# Substitutions in a minibinder against a Desulfosporosinus DUF3795 domain-containing protein

Target, the DUF3795 domain-containing protein: MEEIAFCGNNCTMCPRYTATVSGDILRLKAVAELWYRLGYRDTIVSTDKIMCYGCPSSSFCRYEIQQCASEKRVNNCGSCKEYPCYLMIKCFEQTQKYAESLKWKCTEKEYRCLEIAFFSKKENLDSANN

Starting minibinder: GPSNEFGLTDEEVEAVRRMYQGEEPIDPAAFRRAKRKVQEVRPGLDDAHDDEEFAEFVMNRLRRQ

Predicted complex (target, then binder):
Amino acid sequence: MEEIAFCGNNCTMCPRYTATVSGDILRLKAVAELWYRLGYRDTIVSTDKIMCYGCPSSSFCRYEIQQCASEKRVNNCGSCKEYPCYLMIKCFEQTQKYAESLKWKCTEKEYRCLEIAFFSKKENLDSANN
Amino acid sequence: GPSNEFGLTDEEVEAVRRMYQGEEPIDPAAFRRAKRKVQEVRPGLDDAHDDEEFAEFVMNRLRRQ
Repeated sequence: MEEIAFCGNNCTMCPRYTATVSGDILRLKAVAELWYRLGYRDTIVSTDKIMCYGCPSSSFCRYEIQQCASEKRVNNCGSCKEYPCYLMIKCFEQTQKYAESLKWKCTEKEYRCLEIAFFSKKENLDSANN
Repeated sequence: GPSNEFGLTDEEVEAVRRMYQGEEPIDPAAFRRAKRKVQEVRPGLDDAHDDEEFAEFVMNRLRRQ
């Protein structure tokens, strides 16, 4: 079952999360190498530093958006009365530029995983907005 | 303005440093401003980091300058 975070990310499809829950150390090592190659880390970190059990609604939410969504008591920004607000529009624009910059840094399979996890925020939130 | 690669003020750097070191209190507004500024320079870091990992990444970069 896919789970959409406040910002529209598909956190259950994140490479860190899926590798972690798989219990496969080789998959975790592959994610650590990928994170290094993408510039998310300055070294290839140990597997314990790449493990992730999901995007949190609190200390693990990585966007200022989570705090706003919690204060407005919405499940995600797609359910917000003001959607799409300035914060989400900026987030979508930054995401598009960022995703384009990574296409040549990873394999097609790796990019597809990132696209599902991180680069589909607007599409996911638009689907939630009824 | 600020001399670091992310444009962080001293107040914002202190908030990030405290998050990295686990030292309370952490100014939440300064930390949020730091995250926004870093995202402008390096979009997508928030997809790949929790707050402590984010703070570590930022502090490592600031120390290199």

Every structure and binding effect here is a presumably sensible estimate from a structure prediction model; none is measured.

## p.Asp50Gln/p.Phe57Thr

The starting design is the first incumbent. Its loop residue Asp50 rests against target Phe60, while Phe57 in helix 3 grazes target Gly39, Tyr40 and Asp42. With glutamine and threonine in their places, predicted binding is weaker.

Gln50 only skims target Ser57 through Phe60, and Thr57 brushes target Asp42. The binder shifts: its Glu56 gains a salt bridge to target Lys49, but its Asp47 and Ala48 lose contacts with target Phe118, Trp35 and Arg41. This loosened loop may explain the decline.

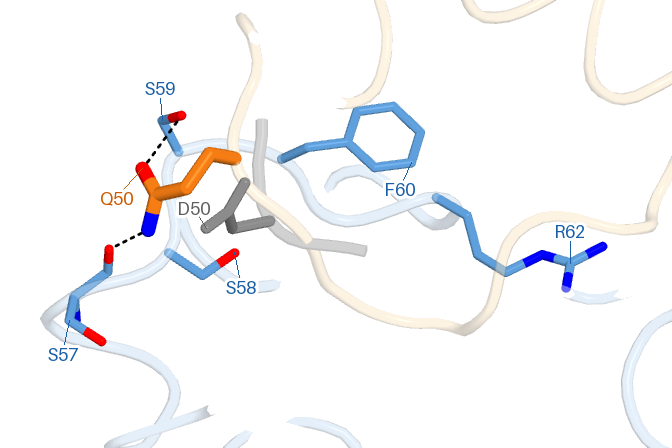
p.Asp50Gln near target Ser59 and Phe60, with the old side chain gray, the new one orange and target residues blue. Dashes in these pictures mark polar contacts in a single prediction; the text counts only contacts that most of the models share.

## p.Glu40Gln/p.Ala48Tyr

Binder Glu40, in helix 2, pairs with target Lys90 and hydrogen-bonds to target Gln94. Loop residue Ala48 nestles against target Trp35 and Tyr40, its backbone bonding to target Arg16 and Arg41. The variant carrying Gln40 and Tyr48 ranks far lower and cannot be placed reliably. Tyrosine may overcrowd the alanine's site, although the lost charge could also matter.

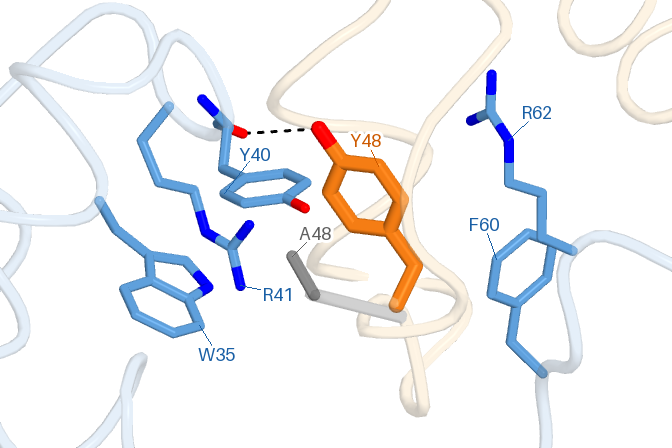
p.Ala48Tyr beside target Trp35, Tyr40 and Arg41.

## p.Arg32Gln

Glutamine replaces Arg32 of helix 2, which lies against target Glu64 and Gln67 and forms a salt bridge with the former. Predicted binding is essentially unchanged, and the incumbent stays. Gln32 still contacts Glu64, suggesting that this bridge is dispensable. Elsewhere, binder Phe57 settles onto target Tyr40, while binder Glu40 loses its bridge to target Lys90.

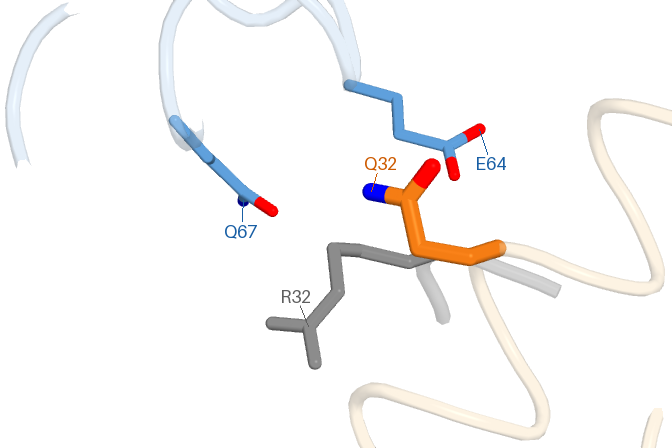
p.Arg32Gln with target Glu64 and Gln67.

## p.Glu56Tyr/p.Arg61Asn

Both substitutions fall in helix 3, where Glu56 just reaches target Lys49 and Arg61 pairs with target Asp42. The calculation strongly disfavors the variant and leaves its placement uncertain. Removing charges that complement the target is a plausible cause, but neither substitution is tested alone.

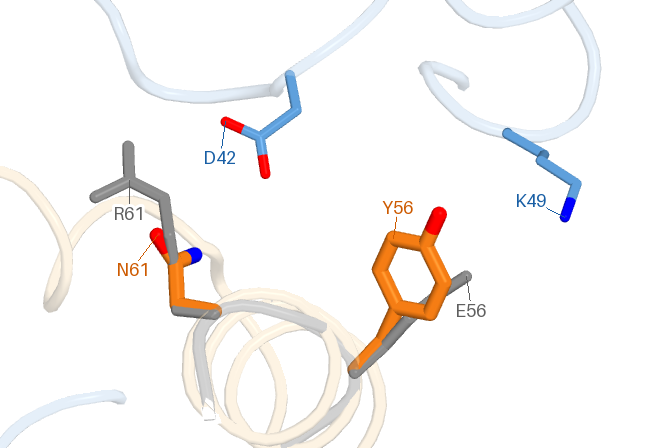
p.Glu56Tyr/p.Arg61Asn overlaid on the incumbent's pose, near target Asp42 and Lys49.

## p.Arg36Asn/p.Glu53Trp

Binder Arg36, in helix 2, forms a salt bridge with target Glu64, and Glu53, in helix 3, bridges target Arg16 and Arg41. With asparagine and tryptophan there, the design is much less likely to bind, by the model. No dependable complex emerges, perhaps because neutral side chains cannot sustain these ion pairs.

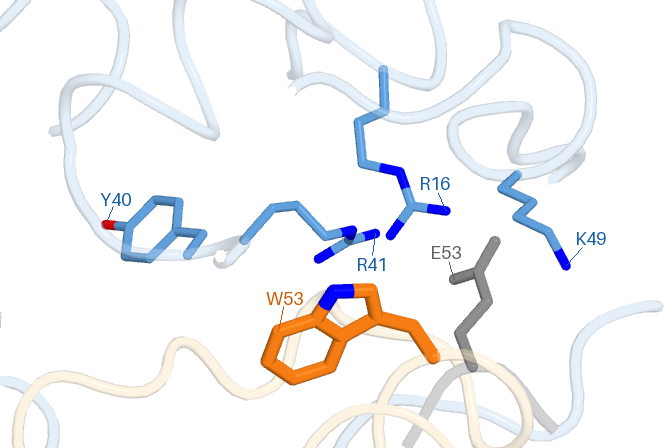
p.Glu53Trp near target Arg16 and Arg41.

## p.Phe57Thr

This time threonine alone replaces binder Phe57, which lightly touches target Gly39, Tyr40 and Asp42. The substitution is predicted to impair binding severely, leaving no trustworthy arrangement. Such slight contacts explain neither the large loss nor why it was milder alongside p.Asp50Gln.

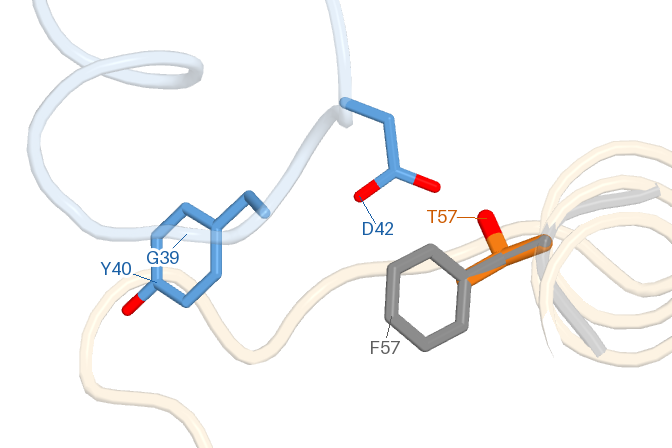
p.Phe57Thr overlaid on the incumbent's pose, beside target Gly39, Tyr40 and Asp42.

## p.Ala48Lys/p.Asp50Gly

In the binder's loop, Ala48 sits against target Trp35 and Tyr40, and Asp50 against target Phe60. Changing them to lysine and glycine makes predicted binding far weaker, with no well-defined complex. As with tyrosine, a large residue at position 48 may not fit. Lysine also brings positive charge toward target Arg16 and Arg41, and glycine could slacken the loop.

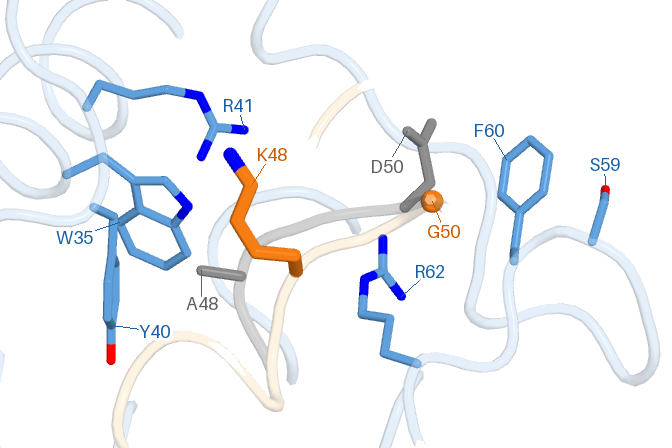
p.Ala48Lys/p.Asp50Gly overlaid on the incumbent's pose, with target Trp35, Tyr40 and Phe60.

## p.Arg32Met/p.Phe57Tyr

Methionine replaces binder Arg32, next to target Glu64 and Gln67, while binder Phe57 gains a hydroxyl near target Gly39, Tyr40 and Asp42. This variant ranks far lower, and its contacts are unresolved. Since position 32 tolerates glutamine, suspicion leans toward Tyr57, though methionine cannot be cleared.

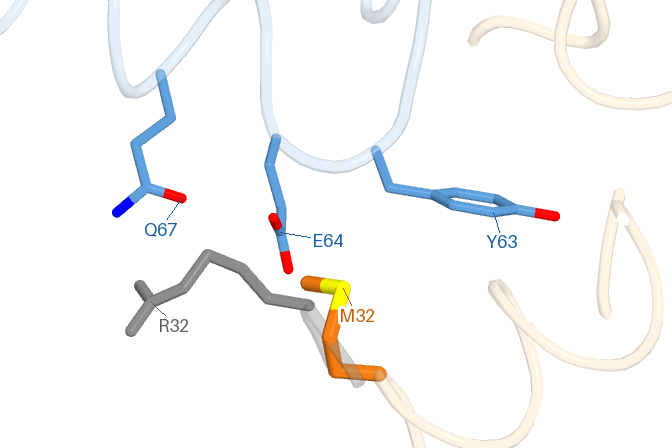
p.Arg32Met beside target Tyr63, Glu64 and Gln67.

## p.Asp51Leu/p.Arg64Ser

At opposite ends of helix 3, Asp51 brushes target Ser59 and Cys61, and Arg64 pairs with target Asp42. Leucine and serine here are heavily disfavored by the calculation, which finds no convincing placement. The lost salt bridge may be responsible, or the removal of an aspartate, a residue that often stabilizes the start of a helix.

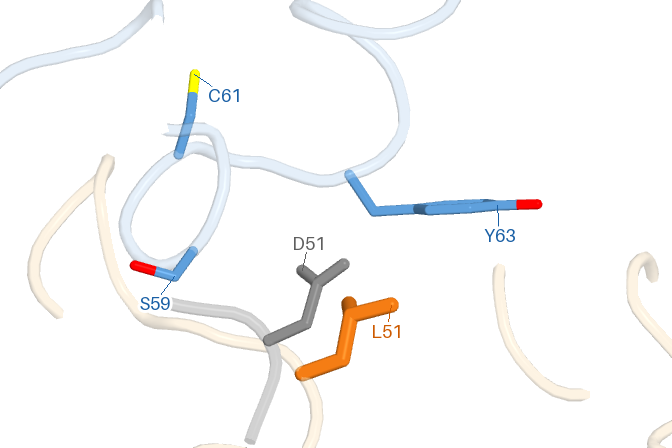
p.Asp51Leu near target Ser59, Cys61 and Tyr63.

## p.Asp46Ala

Loop residue Asp46 leans on target Arg62 and hydrogen-bonds to it through the binder's backbone. Trimming it to alanine leaves the ranking about level, and the substitution is not kept. Ala46 hardly reaches Arg62, and binder Arg32 loses its packing against target Glu64, so these contacts seem to contribute little.

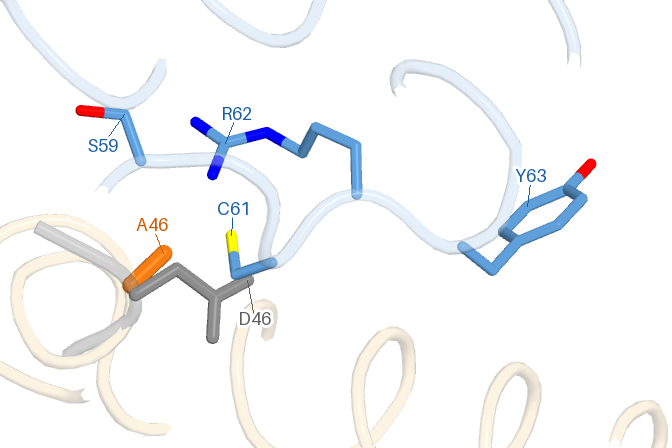
p.Asp46Ala with target Cys61, Arg62 and Tyr63.

## p.Arg32His/p.Asp51Asn

Binder Arg32, which contacts target Glu64 and Gln67, becomes histidine, and Asp51, at the edge of target Ser59 and Cys61, becomes asparagine. The calculation has no clear preference, so the incumbent remains. His32 lies against target Tyr63 and Glu64, and Asn51 against target Phe60. Neither original charge appears essential, though the new packing may compensate.

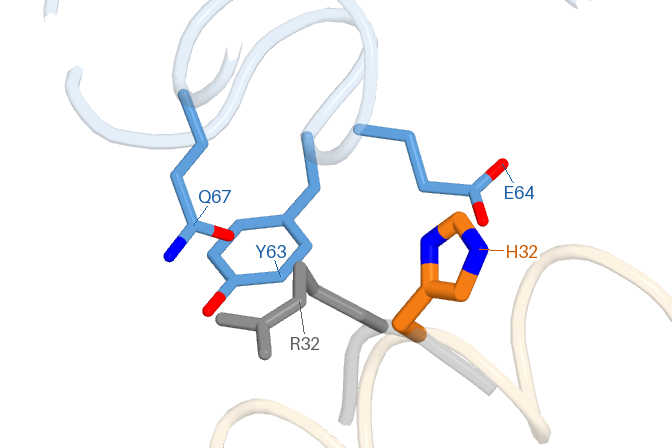
p.Arg32His beside target Tyr63, Glu64 and Gln67.

## p.Glu53Lys

This substitution reverses the charge of binder Glu53, the partner of target Arg16 and Arg41. By the model, the variant is far less likely to bind, and it has no reliable position. Lysine presumably turns attraction to the arginines into repulsion, consistent with the earlier loss when Glu53 became tryptophan.

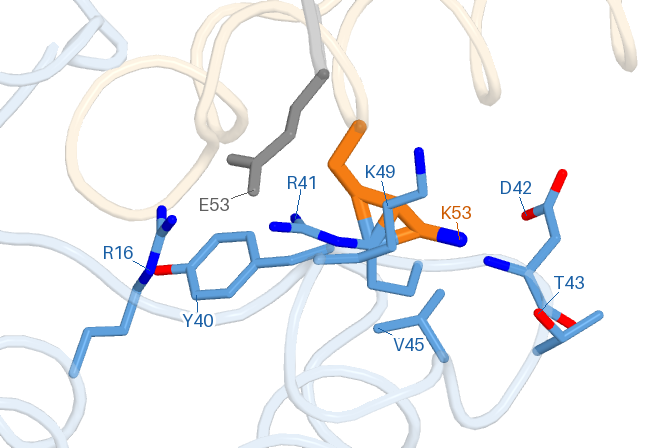
p.Glu53Lys near target Arg16, Arg41 and Lys49.

## p.Leu45Asp

Aspartate replaces Leu45, a binder loop residue in glancing contact with target Tyr40. Predicted binding is much weaker, and the complex is poorly defined. That contact seems too slight to explain this; burying a charge or disturbing the loop's shape might.

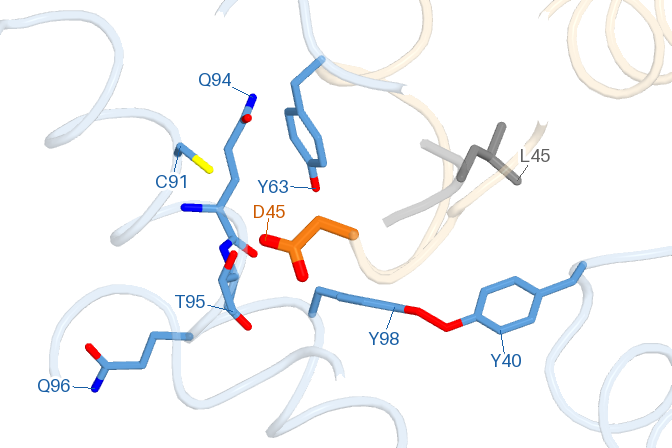
p.Leu45Asp overlaid on the incumbent's pose, with target Tyr40, Gln94 and Tyr98.

## p.His49Leu

Binder His49, also in the loop, rests on target Tyr40 and hydrogen-bonds to that residue's backbone and to target Arg41. Leucine is predicted to improve binding, and this variant becomes the incumbent.

Leu49 lies against Arg41, and the pose shifts. Binder Glu53 now packs against that arginine, and binder Glu56 forms a salt bridge with it. The backbone of binder Ala48 trades its bond to Arg41 for one to target Trp35, while binder Glu40 loses its bridge to target Lys90. Leucine probably suits the arginine's aliphatic stem, leaving the charged tip available to the binder's acids.

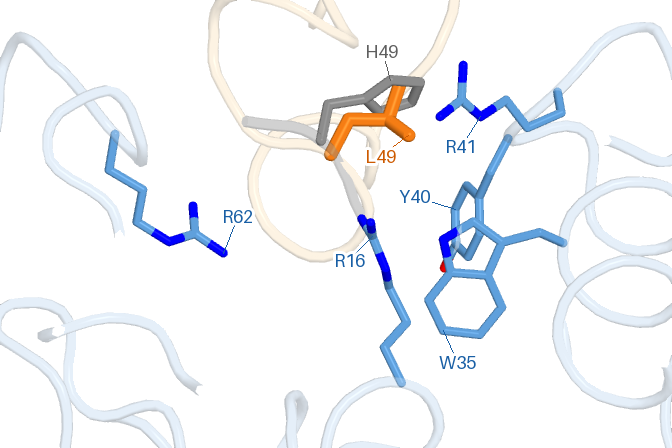
p.His49Leu among target Trp35, Tyr40 and Arg41.

## p.Arg32Glu/p.Leu49Gln

In the new incumbent, Arg32 contacts target Glu64 and Leu49 contacts target Arg41. With glutamate and glutamine substituted, the design ranks lower.

Glu32 touches target Tyr63 and Glu64 and bonds to the latter's backbone, but brings like charges together. Gln49 restores the hydrogen bonds histidine made, while binder Glu53 loses its packing on Arg41 and binder Glu56 its salt bridge. Either the repulsion or the return to a polar residue at position 49 could be responsible.

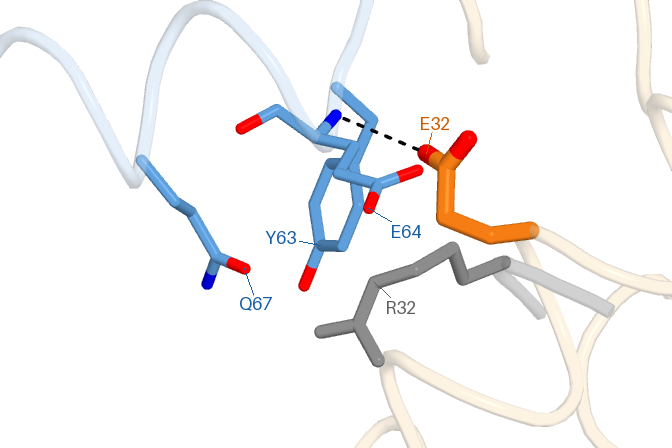
p.Arg32Glu beside target Tyr63, Glu64 and Gln67.

## p.Gln39Ala/p.Phe57Thr

Binder Gln39, in helix 2, has no persistent target contact, whereas Phe57 now rests on target Tyr40 and Asp42. Alanine and threonine at these positions are favored by the calculation, and both are kept.

Ala39 grazes target Gln94, and Thr57 has no lasting partner. Binder Glu40 regains its bonds to target Lys90 and Gln94, so smaller side chains may let helix 2 seat better. Neither substitution can be credited alone, and the earlier losses with Thr57 suggest that its effect depends on the surrounding sequence.

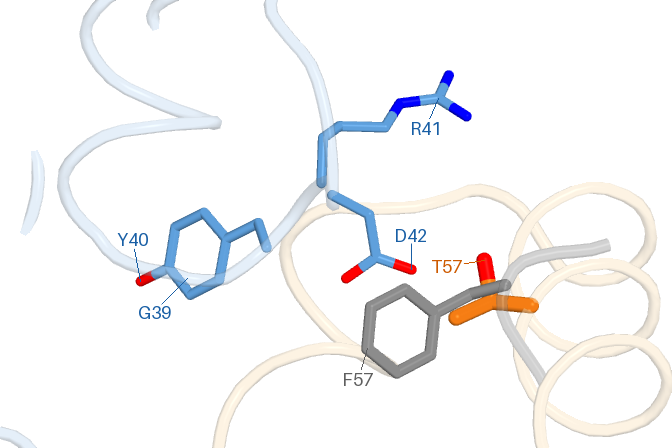
p.Phe57Thr near target Tyr40, Arg41 and Asp42.

## The design carrying p.Gln39Ala/p.His49Leu/p.Phe57Thr

The best design ranks far higher than the start and has a confidently predicted interface: GPSNEFGLTDEEVEAVRRMYQGEEPIDPAAFRRAKRKVAEVRPGLDDALDDEEFAETVMNRLRRQ

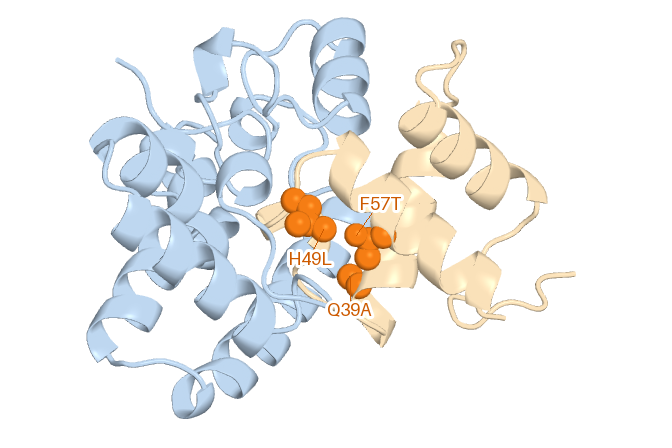
The final complex, with the target pale blue, the binder pale orange and substituted side chains as orange spheres.

The predictions favor a closely fitted binder loop. Asp47 pairs with target Lys121 and hydrogen-bonds to target Asn9 and Tyr98. Nonpolar Leu45 and small Ala48 meet target Tyr40, with Ala48 also against target Trp35, and Leu49 covers target Arg41. In helix 3, acidic Glu53 complements target Arg16 and Arg41, and basic Arg64 complements target Asp42. Single substitutions most directly support Leu45, Leu49 and Glu53.

In helix 2, Arg36 and Glu40 engage target Lys90 and Gln94, and Lys35 pairs with target Glu64. Binder Met19, Ile26 and Pro28 surround target Tyr63, although no variant tests them. Binder positions 32, 46 and 51 tolerate some neutral replacements in the starting design.

The calculation disfavors lysine at binder position 53 and aspartate at 45. Paired substitutions also caution, less firmly, against bulk at 48, an acid at 32, and stripping helix 3 of the charges that complement the target.